# Fitting a nanobody to a WYL domain-containing protein

The surface this nanobody covers is made mostly of beta strands, bordered by loops and a little helix, with hydrophobic side chains lying among lysines and arginines. It belongs to a WYL domain-containing protein from Halobacillus, and the sequence shown may be just one domain. All structures here are computer models, and the effects on binding are predicted from them rather than measured.

Target sequence: MSDLMVRAKEEKAKIEIIYMSGQGTLTQRMIRVIAIRDTYILAYCFNRKEVRAFHTENILSAFPITNSRGVGA

Starting nanobody: QVQLVESGGGLVQPGGSLRLSCAASGSTSSIIFVGWYRQAPGEQRESVASMSDAGDILYADSVKGRFTISRDNAKNTVALQMNSLKPEDTAVYYCHAIDLYRGVFSDYWGQGTQVTVSS

Computed backbone of the complex, before any changes:
Amino acid sequence: MSDLMVRAKEEKAKIEIIYMSGQGTLTQRMIRVIAIRDTYILAYCFNRKEVRAFHTENILSAFPITNSRGVGA
Amino acid sequence: QVQLVESGGGLVQPGGSLRLSCAASGSTSSIIFVGWYRQAPGEQRESVASMSDAGDILYADSVKGRFTISRDNAKNTVALQMNSLKPEDTAVYYCHAIDLYRGVFSDYWGQGTQVTVSS
């Protein structure tokens, strides 16, 4: 996670995360990382079309967007 | 409780320049992010330029090389220098701040300033 986040920030690359919101709801977010801090990241969220802060402890997984098999959906 | 006030909008011809300013007041010590957004009539609001409290910057692709975000020496002021303006830049521009207090993020928005690029 941290290596992918650091690379994504440096390359300004779009990545996908699974994020747990305050009510325990899991959401899939497409983001571009702006800043990485100890307890949160700042990222542009493509789903919301705005910059959001994400608690690091609630980022359950992160993936590069290099697999294009998600075409149909 | 953070208050944001934008200024500097106006009417300008294509190719012209404007400088927007966002002044933040109130409990500003916990602000972790300030940025500029814009919304044209009938469109969704979109991020234009953003800056973290440590100076990390991101621009929308449509404005790279034309717009520059910066912090003023006044510490609580963030500016957006807009050069080579195009009709597609016409929008209401909003200042946005994110605050982190006791583990909770809060969003603050200004009331907006109109930028119109028209021949």
């Amino acid at each position: 996670m941290s290596d992918l986040m650091v690379r994504a920030k440096e390359e300004k690359a779009k990545i996908e995360i699974i994020y747990m919101s305050g009510q325990g709801t899991l959401t899939q977010r497409m983001i571009r990382v702006i800043a990485i801090r100890d307890t949160y990241i700042l990222a542009y969220c493509f789903n919301r079309k705005e910059v959001r802060a994400f608690h690091t402890e609630n980022i359950l997984s992160a993936f590069p967007i290099t697999n294009s098999r998600g075409v149909g959906a | 409780q953070v208050q944001l006030v934008e200024s500097g909008g106006g009417l300008v011809q294509p190719g012209g320049s404007l400088r927007l300013s966002c002044a933040a007041s109130g409990s500003t010590s916990s602000i972790i992010f300030v940025g500029w957004y814009r919304q044209a009539p009938g469109e969704q609001r979109e991020s234009v330029a953003s800056m973290s409290d440590a100076g990390d910057i991101l621009y929308a692709d449509s404005v790279k090389g034309r717009f520059t975000i910066s912090r003023d020496n006044a510490k609580n002021t963030v500016a957006l220098q807009m050069n080579s303006l195009k009709p597609e830049d016409t929008a209401v521009y909003y200042c946005h701040a994110i605050d982190l207090y006791r583990g909770v993020f809060s969003d603050y928005w200004g009331q907006g300033t109109q930028v119109t690029v028209s021949s």

Residues are numbered sequentially along each chain, not by an antibody scheme. The binder meets the target with its three variable loops, CDR1 to CDR3, and with part of its framework. Each step makes one or more swaps in the running best, and only an improvement is carried forward.

## The three loops on the strand surface

Step 1 is I32L+D56V+F105V, one swap in each loop. Relative to the starting design, it seems in the model to strongly disfavor complex formation. Originally, binder I32 rests on target Y40 and L42, binder D56 forms salt bridges with target K9 and R37, and binder F105 lies against target Y40, A53 and H55. The variant gives up a negative charge and an aromatic ring, but it cannot be placed reliably, and no single swap can be blamed. It is dropped.

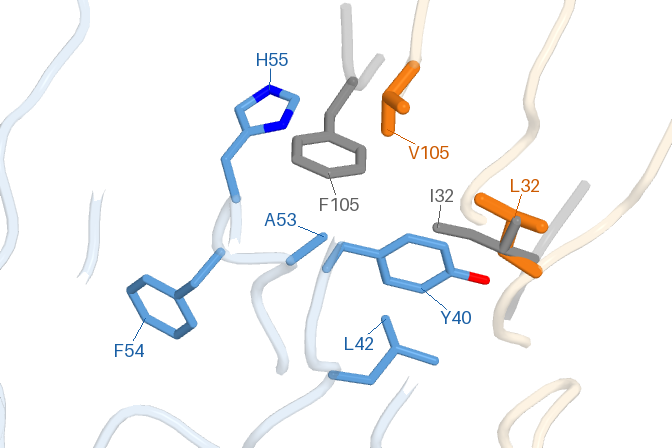
F105V and I32L are laid onto the earlier pose near target Y40, L42, A53 and H55, with old side chains gray, new ones orange and target residues blue. These views use one predicted model apiece and draw its polar contacts as dashes; the discussion ignores those that don't recur across predictions.

With I32L+S50R+A54R in place at step 2, the binder is predicted to bind far worse. In CDR2, binder S50 only grazes target I34 and V51, and binder A54 grazes target R37. A long, charged arginine may fit poorly beside the two hydrophobic residues, though the variant's position is too uncertain to confirm this. The starting design stays.

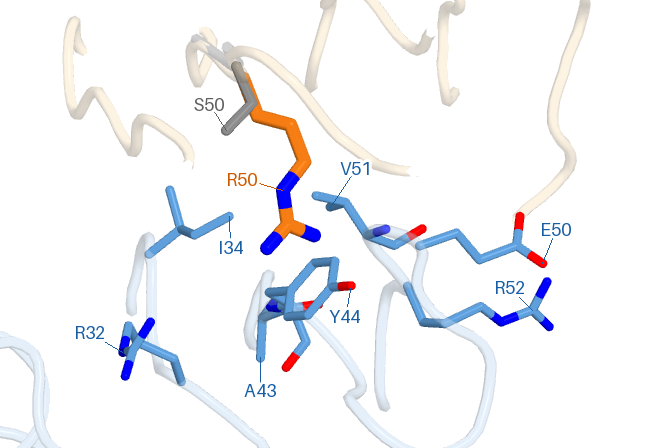
S50R is laid onto the earlier pose among target R32, I34, Y44 and V51.

For step 3, D56L+G103P, the calculations indicate that complex formation is strongly disfavored. Leucine cannot make the salt bridges of binder D56. Proline restricts the backbone and has no amide hydrogen, so it may disturb the backbone hydrogen bond between binder G103, in CDR3, and target H55. No dependable structure emerges to separate these explanations, and both swaps are discarded.

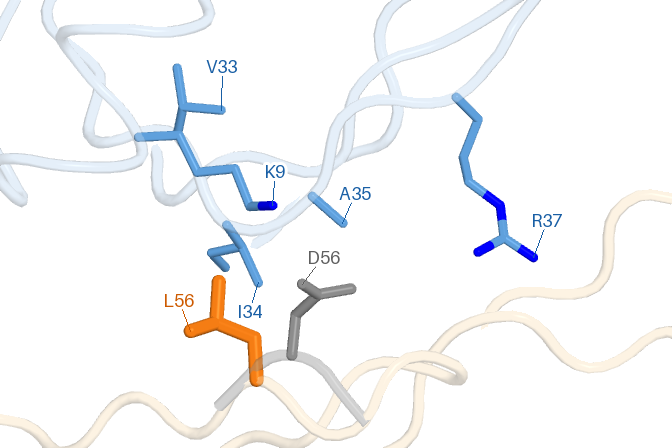
D56L is shown beside target K9, I34, A35 and R37.

## The hydrophobic patch around target L42 and V51

In step 4, F33V in CDR1 strengthens predicted binding. Binder F33 touches target L42 and V51, whereas valine reaches only L42. Elsewhere, binder Q44 gains a hydrogen bond to the backbone of target R48, binder E46 meets target K49, and binder L58 trades target R32 for Y44, while binder D56 leaves target A35. Removing the bulky ring plausibly lets the nanobody settle differently. This variant becomes the running best.

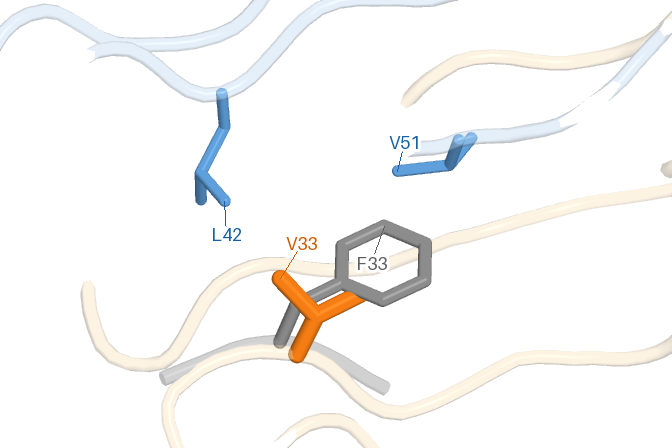
F33V is shown with target L42 and V51.

Step 5 is L58V+I98L+F105Y, and per the model, binding moves downward. In CDR2, the shorter V58 keeps target I34 but loses Y44. In CDR3, L98 loses isoleucine's contact with target R52 and merely brushes A53, while Y105 keeps target A53 without Y40 or H55. Binder V33 picks up target V51, but packing thins at every swapped position, and the set is dropped.

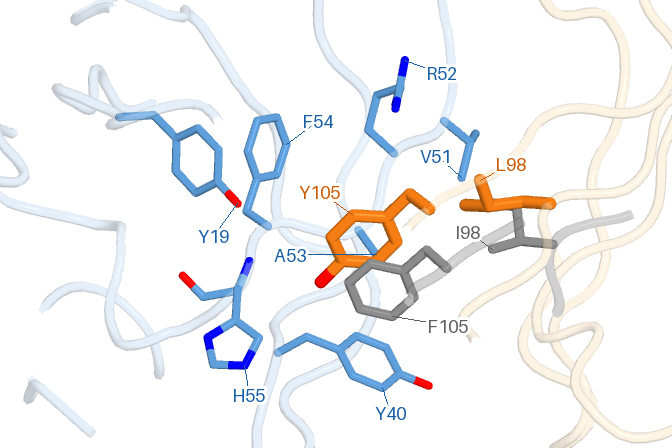
F105Y and I98L are shown near target Y40, R52, A53 and H55.

At step 6, the I98V variant's predicted affinity decreases. Binder I98 leans on target R52, whose side chain offers a hydrocarbon stem as well as a charged tip. Valine is one carbon smaller and makes no lasting contact, which suggests that reach matters here. Isoleucine stays.

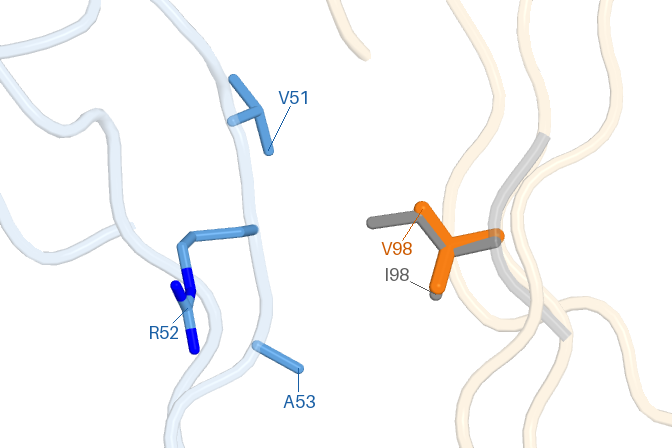
I98V is shown with target V51, R52 and A53.

## Target Y40 and the neighboring basic edge

Step 7 makes F105V alone, which in the model seems to strongly disfavor complex formation relative to the running best. The binder's phenyl ring spans target Y40, A53 and H55, but valine touches only A53. A small branched group apparently cannot replace a broad, flat face against the target's rings. The swap is not kept.

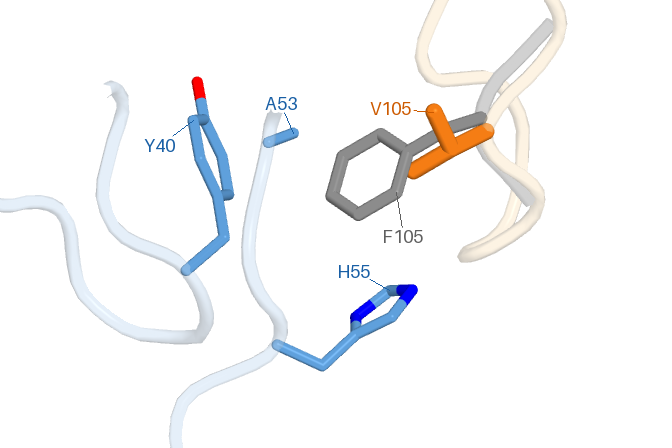
F105V is shown with target Y40, A53 and H55.

With D56M in place at step 8, the binder is expected to bind far worse. In the running best, binder D56 sits against target I34 and pairs with target R37. Methionine could offer packing but has no charge, and the model finds no trustworthy placement for the variant. Loss of the salt bridge is a likely cause, consistent with the valine and leucine tried earlier. Aspartate stays.

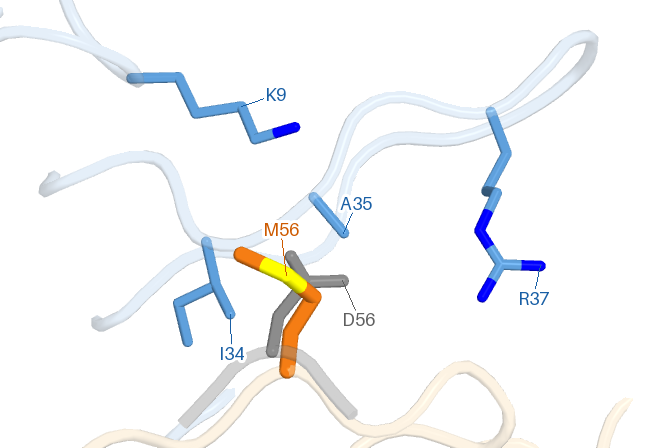
D56M is shown near target K9, I34, A35 and R37.

In step 9, the calculations indicate that F105R strongly disfavors complex formation. The ring's packing disappears, and the new positive charge lies close to target R52, where repulsion is likely. Binder L58 regains target R32 and framework D61 forms a salt bridge with it, but these gains evidently do not compensate. Phenylalanine is retained.

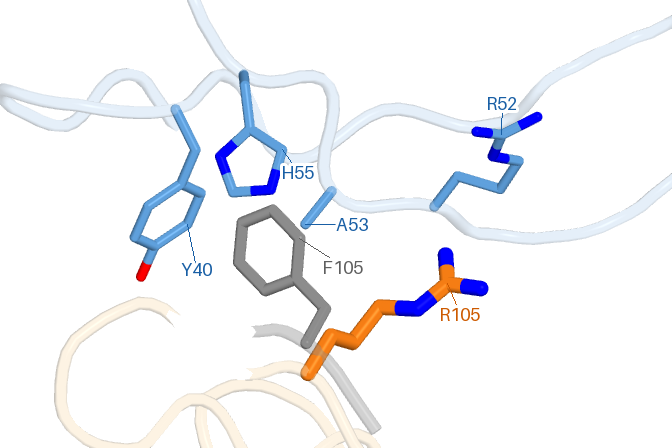
F105R is shown among target Y40, R52, A53 and H55.

At step 10, I32F+I98S+L100A weakens predicted binding. Binder I32 touches only target Y40 in the running best, and phenylalanine extends this to target L42 and A53. Meanwhile, the small S98 and A100 in CDR3 let go of target R52 and Y40, respectively. The loss at binder position 98 echoes step 6, although the three effects cannot be separated. None is carried forward.

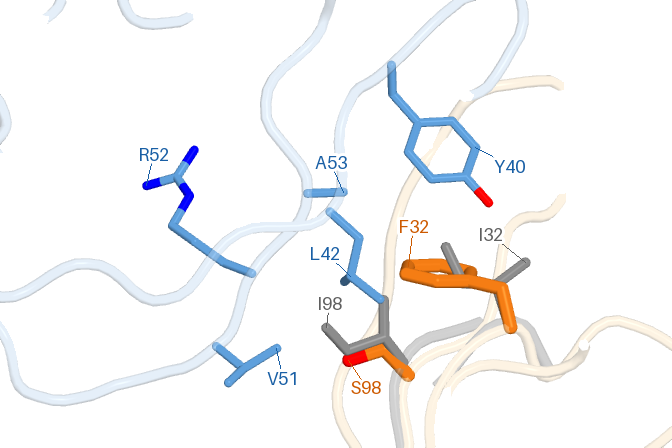
I32F and I98S are shown with target Y40, L42, R52 and A53.

Step 11 is I32W, after which modelled binding moves sharply downward. Tryptophan spreads across target A35, R37, Y40 and L42, and binder L58 and D61 engage target R32, yet binder F105 loses target H55. The large ring may shift the binder at the expense of CDR3, so a wider footprint need not mean a better fit. Isoleucine stays.

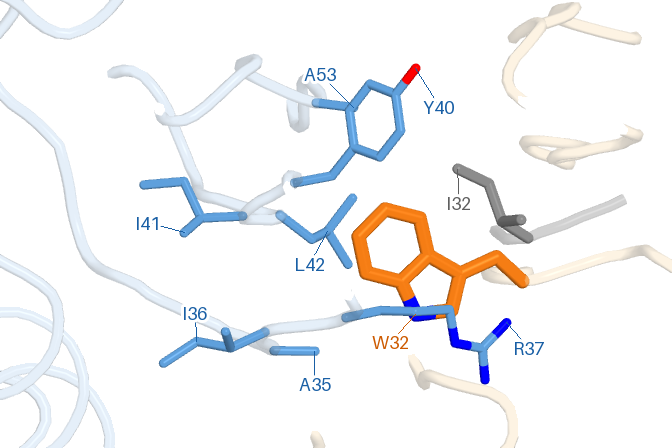
I32W is shown near target A35, R37, Y40 and L42.

## Polar contacts at target R37, H55 and K9

At step 12, the D53S variant's predicted affinity is roughly maintained. Binder D53, in CDR2, forms a salt bridge with target R37, which serine hardly reaches. This bridge appears dispensable, perhaps because binder D56 pairs with the same arginine. With no gain, the running best is unchanged.

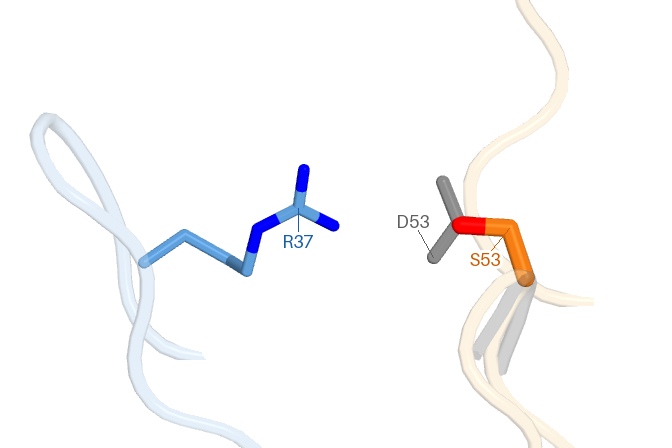
D53S is shown beside target R37.

Step 13, A54R+G103N, seems in the model to favor complex formation relative to the running best. Binder G103 by now only skims target H55, and asparagine restores a backbone hydrogen bond to it. Binder R54 lies against target R37, adding packing but also bringing like charges together. Either swap could supply the gain, and both are carried forward. A54R was also present in step 2, a reminder that a poor combination does not condemn each member.

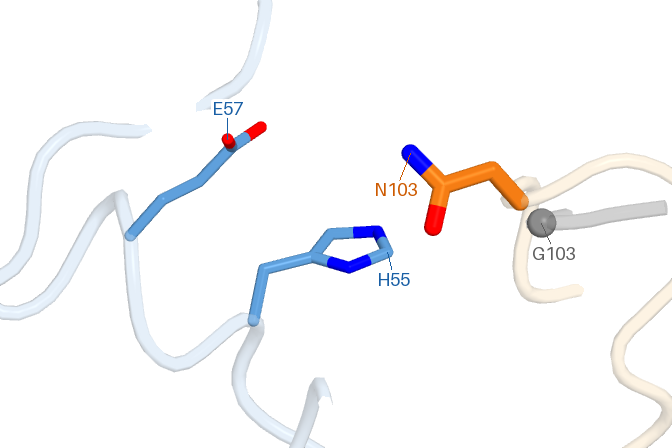
G103N is shown with target H55 and E57.

With V33L+D56E+L100D in place at step 14, the binder is predicted to bind better. Binder L33 keeps target L42 and reaches V51 without the bulk of the original ring. Binder E56 retains the negative charge on a longer arm, bridging to both target K9 and R37 and lying against target K9, I34 and A35. Binder D100 gives up most of leucine's contact with target Y40.

Elsewhere, binder I32 regains target L42, and binder L58 and D61 engage target R32, while binder S50 loses target V51. The added reach at binder positions 33 and 56 is a reasonable explanation, but neither swap is tested alone. All three enter the running best.

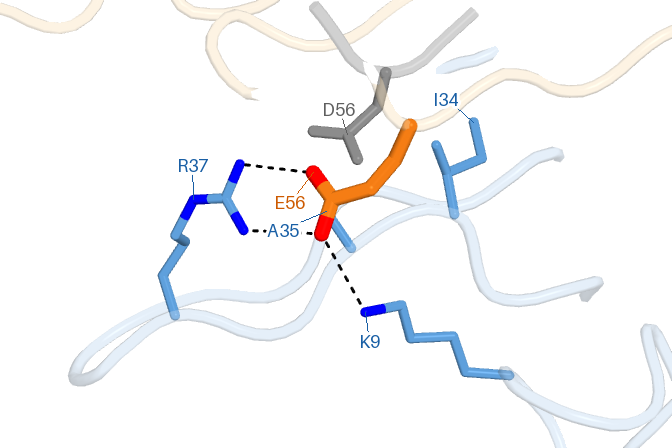
D56E is shown with target K9, I34, A35 and R37.

## Along the CDR3 loop

For step 15, the calculations indicate that D99S+V104I+S106G is about neutral toward complex formation. None of these binder positions holds a persistent contact with the target before or after, even though they flank residues that do. The swaps are not adopted.

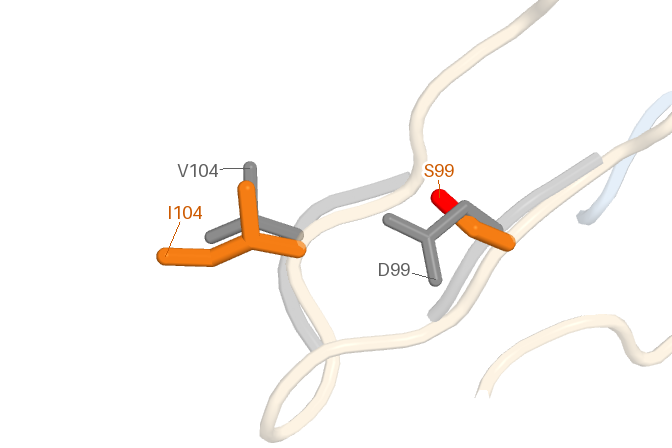
D99S and V104I are shown, with no target residue near enough to draw.

In step 16, Y101E leaves predicted binding essentially unchanged. Exchanging an aromatic ring for an acid is a large chemical change, but neither side chain settles on the target, which probably explains the indifference. Tyrosine stays.

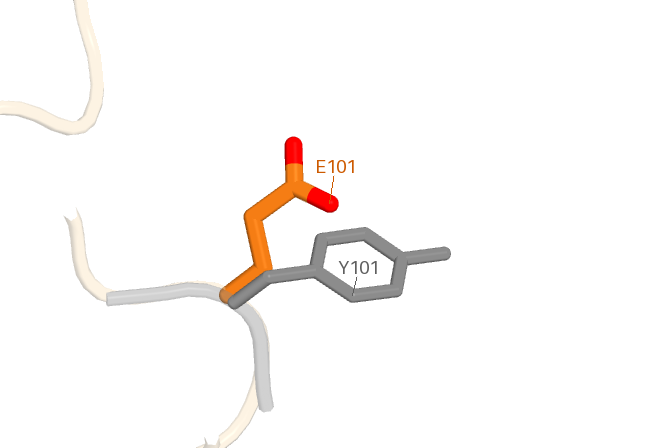
Y101E is shown, with no target residue within drawing range.

## CDR2 beside target K9

Step 17 is E56R+I57L+I98K, and per the model, binding moves far downward. Binder R56 still touches target K9 and I34 and hydrogen bonds to the K9 backbone, but the salt bridges give way to a positive charge beside that lysine. Binder K98 loses isoleucine's packing against target V51 and R52, only brushing L42 and V51. Binder position 57 grazes target K12 with either side chain.

In addition, binder K64 approaches the like-charged target R32, while binder D100 gains packing and a hydrogen bond with target Y40. Charge reversal and lost hydrophobic packing both fit the earlier steps as causes. The variant is dropped.

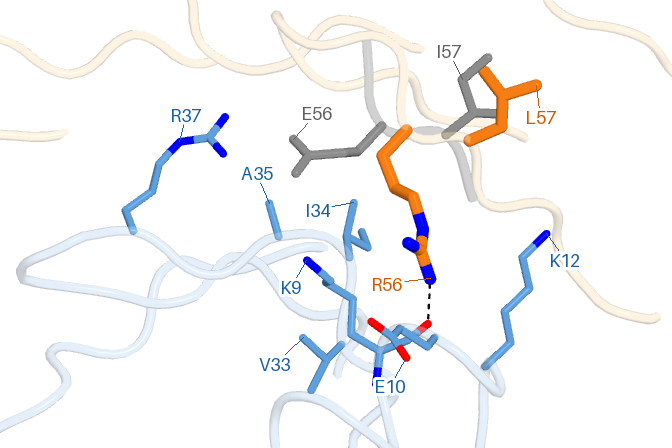
E56R and I57L are shown near target K9, K12, I34 and R37.

## The whole interface

The best design overall comes from step 14. It differs from the start by F33L+A54R+D56E+L100D+G103N and is predicted to bind far better, with a confidently modelled interface.

Final nanobody: QVQLVESGGGLVQPGGSLRLSCAASGSTSSIILVGWYRQAPGEQRESVASMSDRGEILYADSVKGRFTISRDNAKNTVALQMNSLKPEDTAVYYCHAIDDYRNVFSDYWGQGTQVTVSS

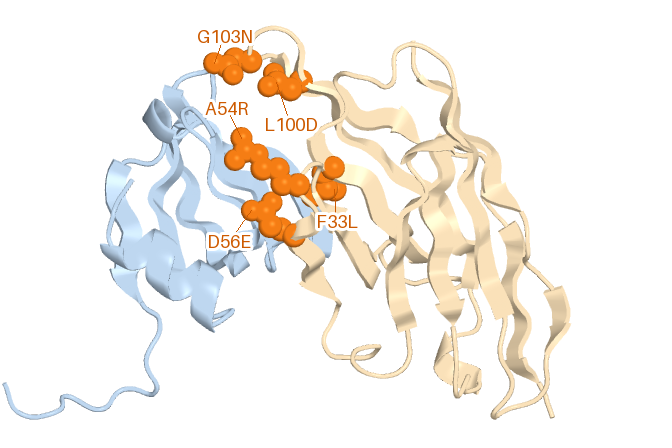
The final complex has the target in pale blue and the binder in pale orange, with side chains that differ from the start as orange spheres.

The predictions favor hydrophobic side chains of closely matched size over the target's strands. Binder position 105 does best with phenylalanine against target Y40, A53 and H55, and position 98 with isoleucine against target V51 and R52. In CDR1, they favor isoleucine at 32 and an aliphatic residue, valine or leucine, at 33 beside target L42.

Around this center, they favor an acid at binder position 56, where the best design's glutamate reaches target K9 and R37. Binder R54 and N103 are supported as a pair. Binder L58 and the framework residues Y37, Q44, E46, S47 and D61 complete the modelled contact surface, though none is tested individually. Binder positions 53, 99, 101, 104 and 106 tolerate the swaps tried.

The predictions argue against removing or reversing the charge at binder position 56, shortening 98, placing valine or arginine at 105, or putting tryptophan at 32.